Scientist: The target is an IS66 family transposase from Bradyrhizobium: MKDLRLRLEKLRSDARDFTLMSQQATDVEKRELFRRMADELAIEALELEQIVKQKGQSDPGEQHEVVEFKPSSQRKRG

The starting nanobody, numbered sequentially along its chain, is: QVQLQESGGGLVQPGGSLRLSCAASGFDFSLYAMSWVRQAPGEGREWVSYITAFTGLTYYADSVKGRFTIARDNVKNTLYLLMDSLKSDDTAVYYCARILSMHAALGDLSAIDVWGQGTQVTVSS

Structure prediction before any mutation:
Amino acid sequence: MKDLRLRLEKLRSDARDFTLMSQQATDVEKRELFRRMADELAIEALELEQIVKQKGQSDPGEQHEVVEFKPSSQRKRG
Amino acid sequence: QVQLQESGGGLVQPGGSLRLSCAASGFDFSLYAMSWVRQAPGEGREWVSYITAFTGLTYYADSVKGRFTIARDNVKNTLYLLMDSLKSDDTAVYYCARILSMHAALGDLSAIDVWGQGTQVTVSS
């Protein structure tokens, strides 16, 4: 449980870091990449936060399927 | 107790394919973003790909984009790297890695808190 809270703090910190990097980037491609990474890290943090709030429960019955999303990253590279 | 164990490496001809596997144990695999990192002979370690824990999004280094596919199976606690169209430049030891911070994708290897032992991939005619 302590490990999950530390990980949640790290996800939030990363989201802030990539937000700042996006705001400071002058290259359009880097700005969009960092913004997207920040948004995704924020979503990951929200998902982990819900799990931390439910601590003490049985292992979640829901799990992510093996899914490959191919982001359109070749145009929006960072 | 936390362990990552890679398998599936080997010798392959240019243009060939391999599938690497990484068995995870000692932690809840489904809660962690995971990555592949490689180290070619005489070179530093290069981040290859990552996959997020919850949204299932994937990202790739430019050098492997379009040729490699990262995937995870949270039922089997296994991470995969499907490598197609292999080139001699892909010769390296491939490591499975658990990401502590997404700064790993920017080359900060201190952002990785668990490493596997590595599996050798050799692409040679």
């Amino acid at each position: 449980m302590k490990d999950l809270r530390l990980r949640l703090e790290k996800l939030r910190s990363d989201a802030r870091d990539f937000t700042l990097m996006s705001q400071q980037a002058t290259d359009v491609e880097k700005r969009e990449l960092f913004r997207r990474m920040a948004d995704e890290l924020a979503i990951e943090a929200l998902e982990l936060e819900q799990i931390v709030k439910q601590k003490g429960q049985s292992d979640p019955g829901e799990q992510h399927e093996v899914v490959e999303f191919k982001p359109s990253s070749q145009r929006k590279r960072g | 107790q936390v362990q990552l164990q890679e398998s599936g490496g080997g010798l392959v001809q240019p243009g060939g394919s391999l599938r690497l596997s990484c068995a995870a144990s000692g932690f809840d695999f489904s809660l962690y973003a995971m990555s592949w990192v490689r180290q070619a002979p005489g070179e530093g370690r290069e981040w290859v790909s990552y996959i997020t824990a919850f949204t299932g999004l994937t990202y790739y280094a430019d050098s492997v984009k379009g040729r490699f596919t990262i995937a995870r199976d949270n039922v089997k606690n296994t991470l995969y790297l499907l490598m197609d169209s292999l080139k001699s430049d892909d010769t390296a030891v491939y490591y499975c890695a658990r990401i502590l911070s997404m700064h790993a994708a920017l080359g900060d290897l201190s952002a990785i808190d668990v490493w596997g032992q590595g599996t050798q991939v050799t692409v040679s005619s």

Colleague: Every structure and effect here is computed, not measured.

Scientist: Assess whether mutating the binder's Leu31 to Tyr, in CDR1, damages predicted binding.

Colleague: It doesn't; predicted binding is stable. Leu31 rests against target Leu4, and its backbone hydrogen-bonds to target Arg7. Tyr keeps the first contact and reaches target Ile51 and Lys55, but loses the bond. These changes may cancel out, and the start remains the reference.

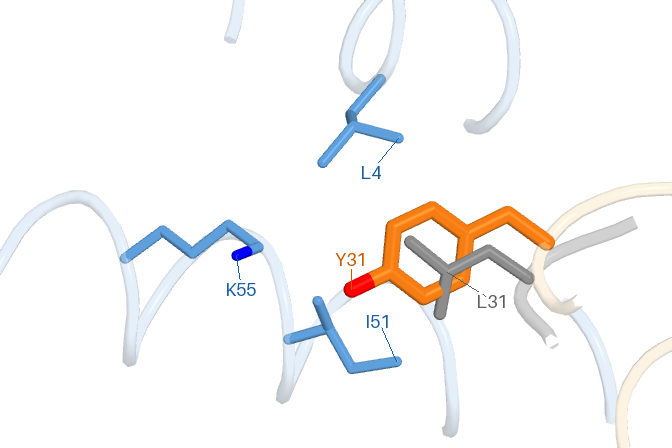
Leu31 to Tyr beside target Leu4, Ile51 and Lys55, with the old side chain gray, the new one orange and target residues blue. These views use one predicted model apiece and draw its polar contacts as dashes; the text follows the consensus of the predictions, so the two can differ.

Scientist: Is the design with Ser101 to His, in CDR3, predicted to bind worse than the reference?

Colleague: Yes, worse. Ser101 hydrogen-bonds to target Asp14, whereas with His the binder cannot be placed reliably. The ring may be too large for the spot.

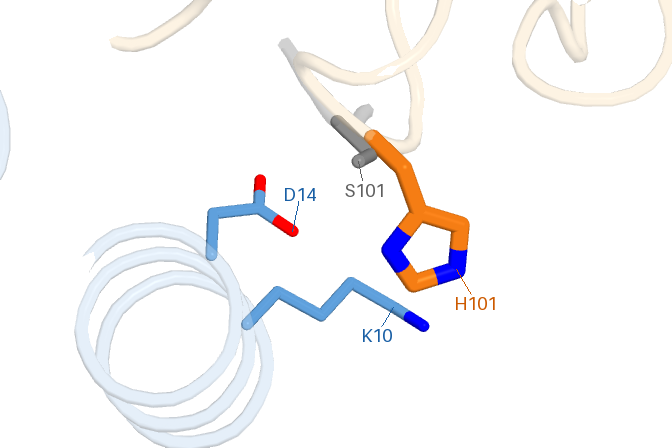
Ser101 to His, with target Lys10 and Asp14.

Scientist: State whether Met102 to Val, also in CDR3, is favourable or unfavourable for predicted binding.

Colleague: Unfavourable. Met102 lies against target Phe18 and Leu41 while its backbone bonds to target Asp14. The Val design's placement is uncertain, but a short, branched side chain probably lacks methionine's reach.

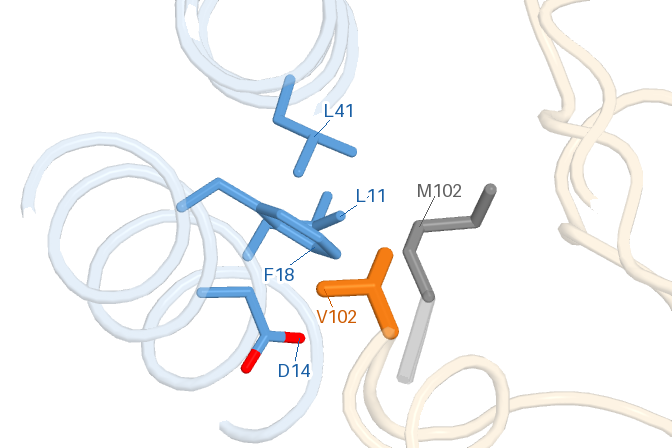
Met102 to Val, with target Leu11, Asp14, Phe18 and Leu41.

Scientist: True or false: Phe54 to Asn, in CDR2, would outperform the reference.

Colleague: False, it is predicted to underperform badly. Phe54 nestles against target Glu44, Glu47, Leu48 and Ile51, with a backbone hydrogen bond to Glu44. No dependable arrangement emerges with Asn, which is presumably too small and polar to cover that helical surface.

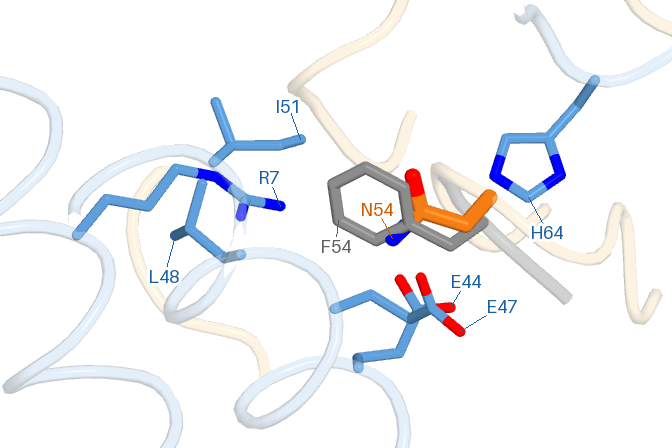
Phe54 to Asn laid onto the reference pose, near target Glu44, Glu47, Leu48 and Ile51.

Scientist: True or false: Ser101 to Leu changes predicted binding very little.

Colleague: False; it deteriorates sharply in the prediction. The complex becomes uncertain, and Leu has no hydroxyl to replace serine's bond to target Asp14. A greasy group beside that carboxylate is likely a poor match.

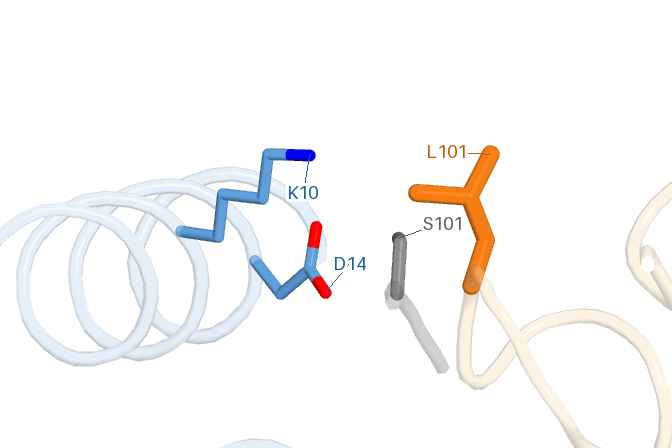
Ser101 to Leu, with target Lys10 and Asp14.

Scientist: Assess whether Tyr59 to Asn in CDR2, together with Leu106 to Ser in CDR3, damages binding.

Colleague: It does; predicted binding suffers. Tyr59 only grazes target Arg36 and Glu40, while Leu106 covers target Phe18 and Met21. The new design has no clear docking position. Lost hydrophobic contact is a plausible cause, but neither mutation can be blamed alone.

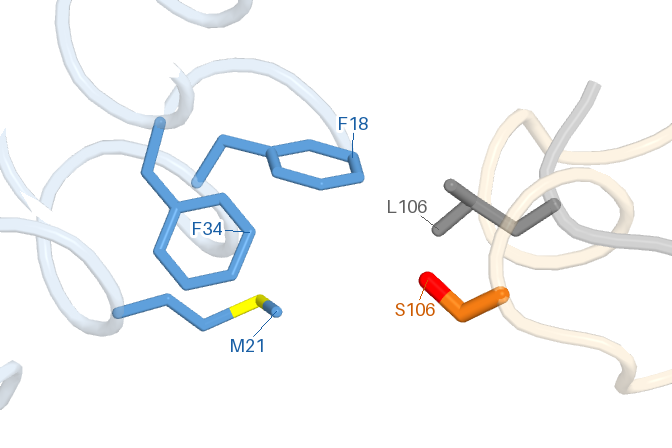
Leu106 to Ser, with target Phe18, Met21 and Phe34.

Scientist: Is the design with Ala105 to Val, in CDR3, expected to bind worse than the reference?

Colleague: No, it's better, and it becomes the reference. Ala105 makes no consistent contact, but Val reaches target Met37. Its extra methyl groups probably extend the loop's hydrophobic footprint.

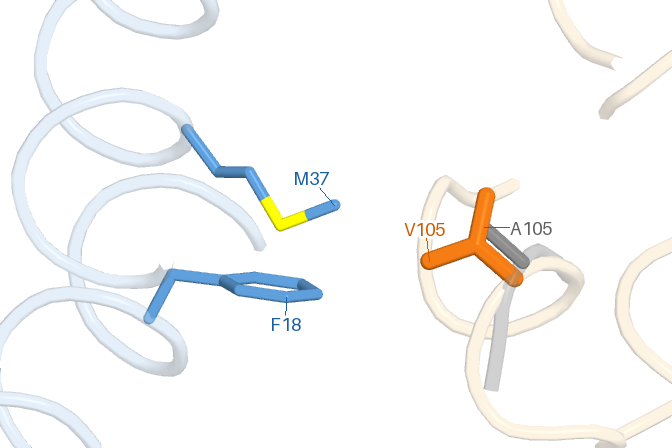
Ala105 to Val, with target Phe18 and Met37.

Scientist: Is Tyr59 to Phe favourable or unfavourable for predicted binding?

Colleague: Unfavourable. In this reference Tyr59 leans on target Met37, and so does Phe. The hydroxyl seems to matter, though the contacts don't show why.

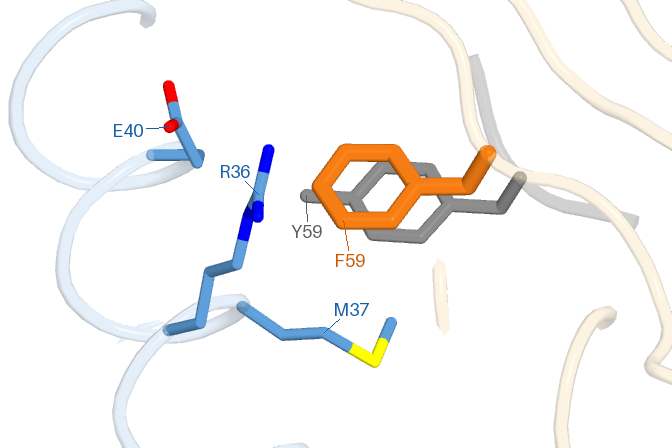
Tyr59 to Phe, with target Arg36, Met37 and Glu40.

Scientist: True or false: Met102 to Arg with His103 to Tyr, both in CDR3, would beat the reference.

Colleague: False, it is predicted to fall far short. Arg keeps methionine's contacts with target Asp14, Phe18, Met37 and Leu41. Tyr keeps histidine's hydrogen bond to target Asp17 but trades Phe18 for Met21. The binder shifts, and its Thr52 leaves target Glu44. Putting a charge among hydrophobic residues may be costly, although the two mutations aren't separated.

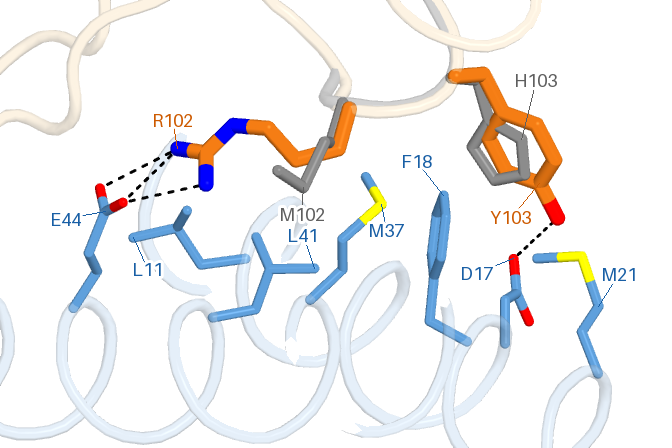
Met102 to Arg and His103 to Tyr, with target Asp17, Phe18, Met21, Met37 and Leu41.

Scientist: True or false: Tyr32 to Pro in CDR1, with Ala53 to Gly in CDR2, makes little difference.

Colleague: False; predicted binding deteriorates greatly. Tyr32 lies against target Arg7, and the Ala53 backbone bonds to target Glu44. The mutated binder has no trustworthy placement. Proline restricts a backbone and glycine loosens it, so either could disturb its loop.

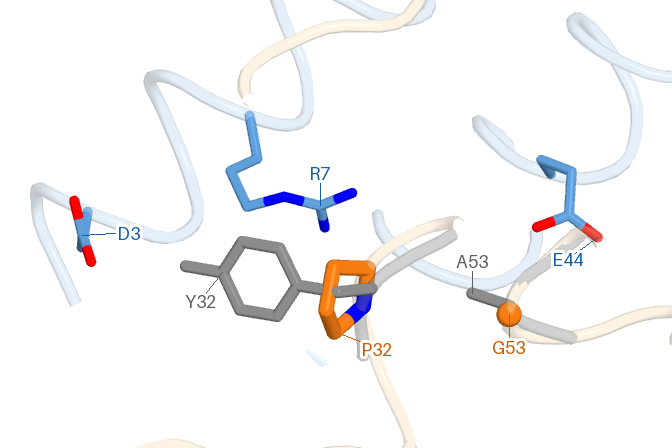
Tyr32 to Pro and Ala53 to Gly laid onto the reference pose, with target Asp3, Arg7 and Glu44.

Scientist: Assess whether Ala33 to Val, in CDR1, harms binding.

Colleague: It does; modelled binding suffers. Ala33 skims target Arg7, and Val also skims Glu44. Binder Tyr50 and Thr52 gain hydrogen bonds to target Glu40 and Glu44 respectively, and binder Tyr59 meets target Leu33. However, binder Tyr59 and Met102 both lose target Met37, which may outweigh those gains.

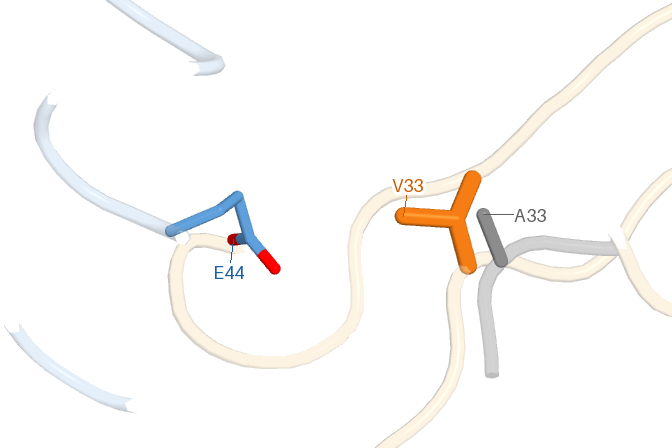
Ala33 to Val, with target Glu44.

Scientist: Is the design with Thr52 to Gly, in CDR2, a worse binder in the prediction?

Colleague: No, it's better, and it is the new reference. Thr52 presses on target Glu44, which Gly only brushes. Binder Thr55 now settles against Glu44, while binder Tyr59 gains contact with target Leu33 and a hydrogen bond to target Glu40. Removing the side chain may let its neighbours sit more snugly.

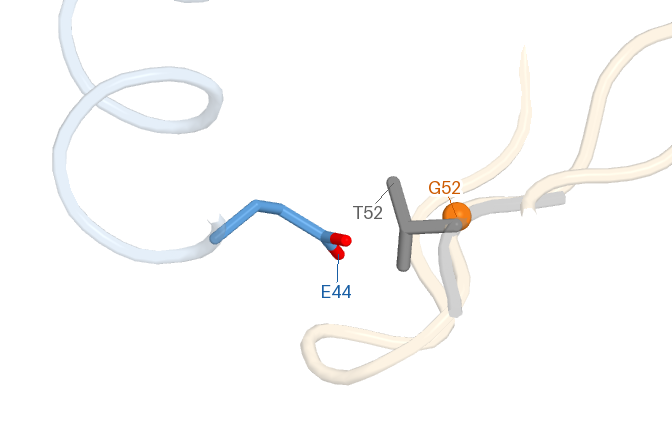
Thr52 to Gly, with target Glu44.

Scientist: State whether Leu106 to Ile is favourable or unfavourable for computed binding.

Colleague: Strongly unfavourable. Leu106 fits against target Phe18, Met21 and Phe34, while Ile leaves the docking unresolved. The two are the same size and similarly hydrophobic, so the position of the branch probably matters.

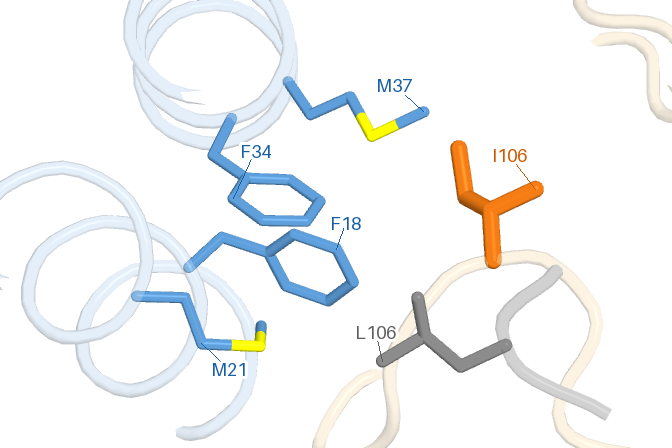
Leu106 to Ile laid onto the reference pose, with target Phe18, Met21, Phe34 and Met37.

Scientist: True or false: Ser101 to Gly would outperform the reference.

Colleague: False, it is expected to underperform. Ser101 here touches target Lys10 and bonds to Asp14. Gly hardly reaches either, though binder Met102 gains packing against Asp14. Taken with His and Leu, this suggests the position needs both small size and a hydrogen-bonding group.

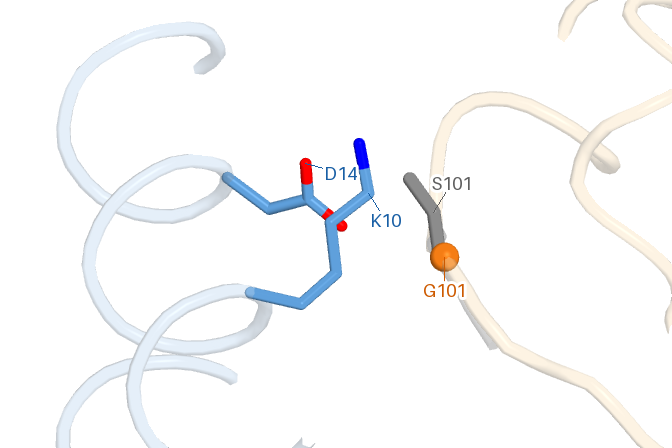
Ser101 to Gly, with the old binder laid onto the new pose beside target Lys10 and Asp14.

Scientist: True or false: Phe54 to Gly changes binding very little.

Colleague: False; predicted binding falls steeply. The ring's broad contact shrinks to a glancing one with target Glu44. Binder Thr55 also loses its backbone bond to Glu44, and binder Tyr59 its bond to target Glu40, so the ring appears to anchor the loop.

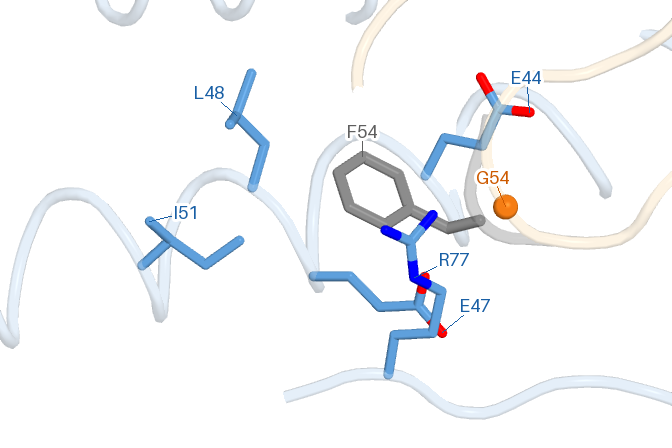
Phe54 to Gly, with target Glu44, Glu47, Leu48 and Ile51.

Scientist: Assess whether Tyr32 to Ala in CDR1, with Leu57 to Ser in CDR2, damages binding.

Colleague: It doesn't; predicted binding improves, and both mutations join the reference. Ala gives up most of tyrosine's contact with target Arg7. Ser keeps leucine's contact with target Glu40 and adds a hydrogen bond. A hydroxyl plausibly suits that carboxylate better, but the gain belongs to the pair.

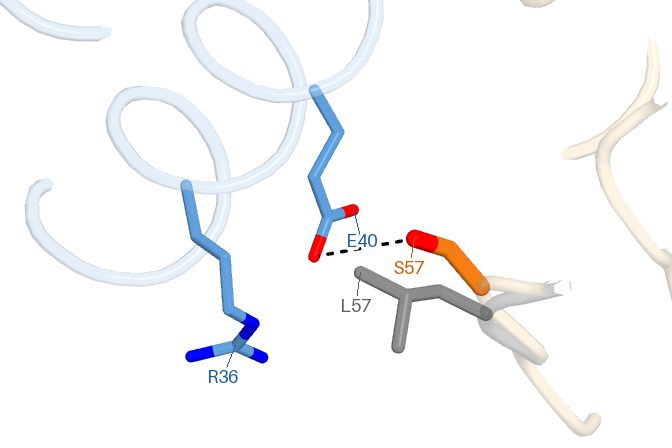
Leu57 to Ser, with target Arg36 and Glu40.

Scientist: Is the design with Met102 to Pro and His103 to Ala predicted to bind worse than the reference?

Colleague: Yes, far worse, and its position on the target is uncertain. Proline lacks a backbone NH to offer target Asp14, as well as methionine's reach towards Phe18, Met37 and Leu41. Ala cannot replace histidine's bond to target Asp17. Either loss could contribute.

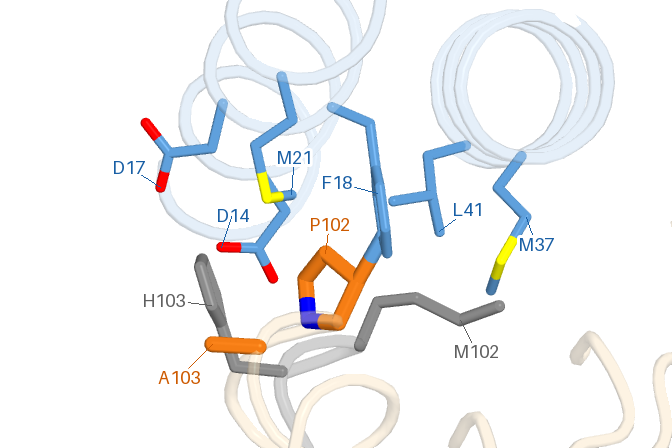
Met102 to Pro and His103 to Ala, with target Asp14, Asp17, Phe18, Met37 and Leu41.

Scientist: Which design is best overall?

Colleague: The one carrying Ala105 to Val, Thr52 to Gly, Tyr32 to Ala and Leu57 to Ser. It has a confidently modelled interface and is predicted to bind far better than the start: QVQLQESGGGLVQPGGSLRLSCAASGFDFSLAAMSWVRQAPGEGREWVSYIGAFTGSTYYADSVKGRFTIARDNVKNTLYLLMDSLKSDDTAVYYCARILSMHAVLGDLSAIDVWGQGTQVTVSS

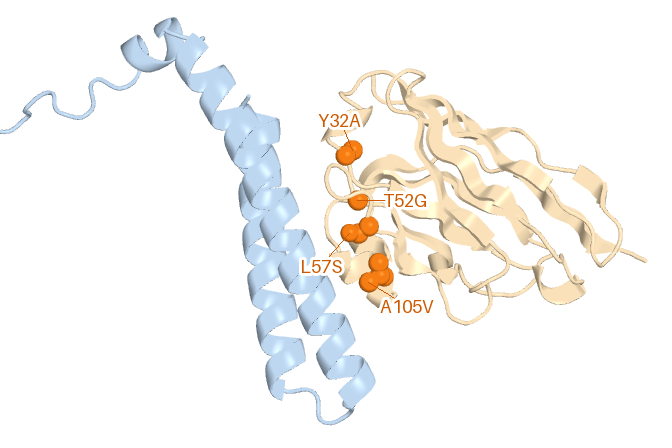
The final complex, with the target pale blue, the binder pale orange and side chains that differ from the start as orange spheres.

Scientist: What does this target want from a binder?

Colleague: The predictions favour covering two hydrophobic patches on its helices and hydrogen-bonding to the acidic residues nearby. In CDR2, that means a large aromatic Phe54 against target Leu48 and Ile51, with the backbone of binder residues 53 to 55 and the Thr55 hydroxyl engaging target Glu44. The best design also offers target Glu40 the hydroxyls of Ser57 and Tyr59, and leaves room with Gly52.

In CDR3, they favour small, polar Ser101 for target Asp14, with His103 meeting target Asp17. Long, flexible Met102, compact Val105 and Leu106 cover the patch around target Phe18 and Met37.

They argue against shrinking binder Phe54, enlarging Ala33, removing the hydroxyl at 59 or 101, or putting Val at 102 or Ile at 106. Designs with proline at 32 or 102, or a charge at 102, also fare poorly, though each carries a second mutation.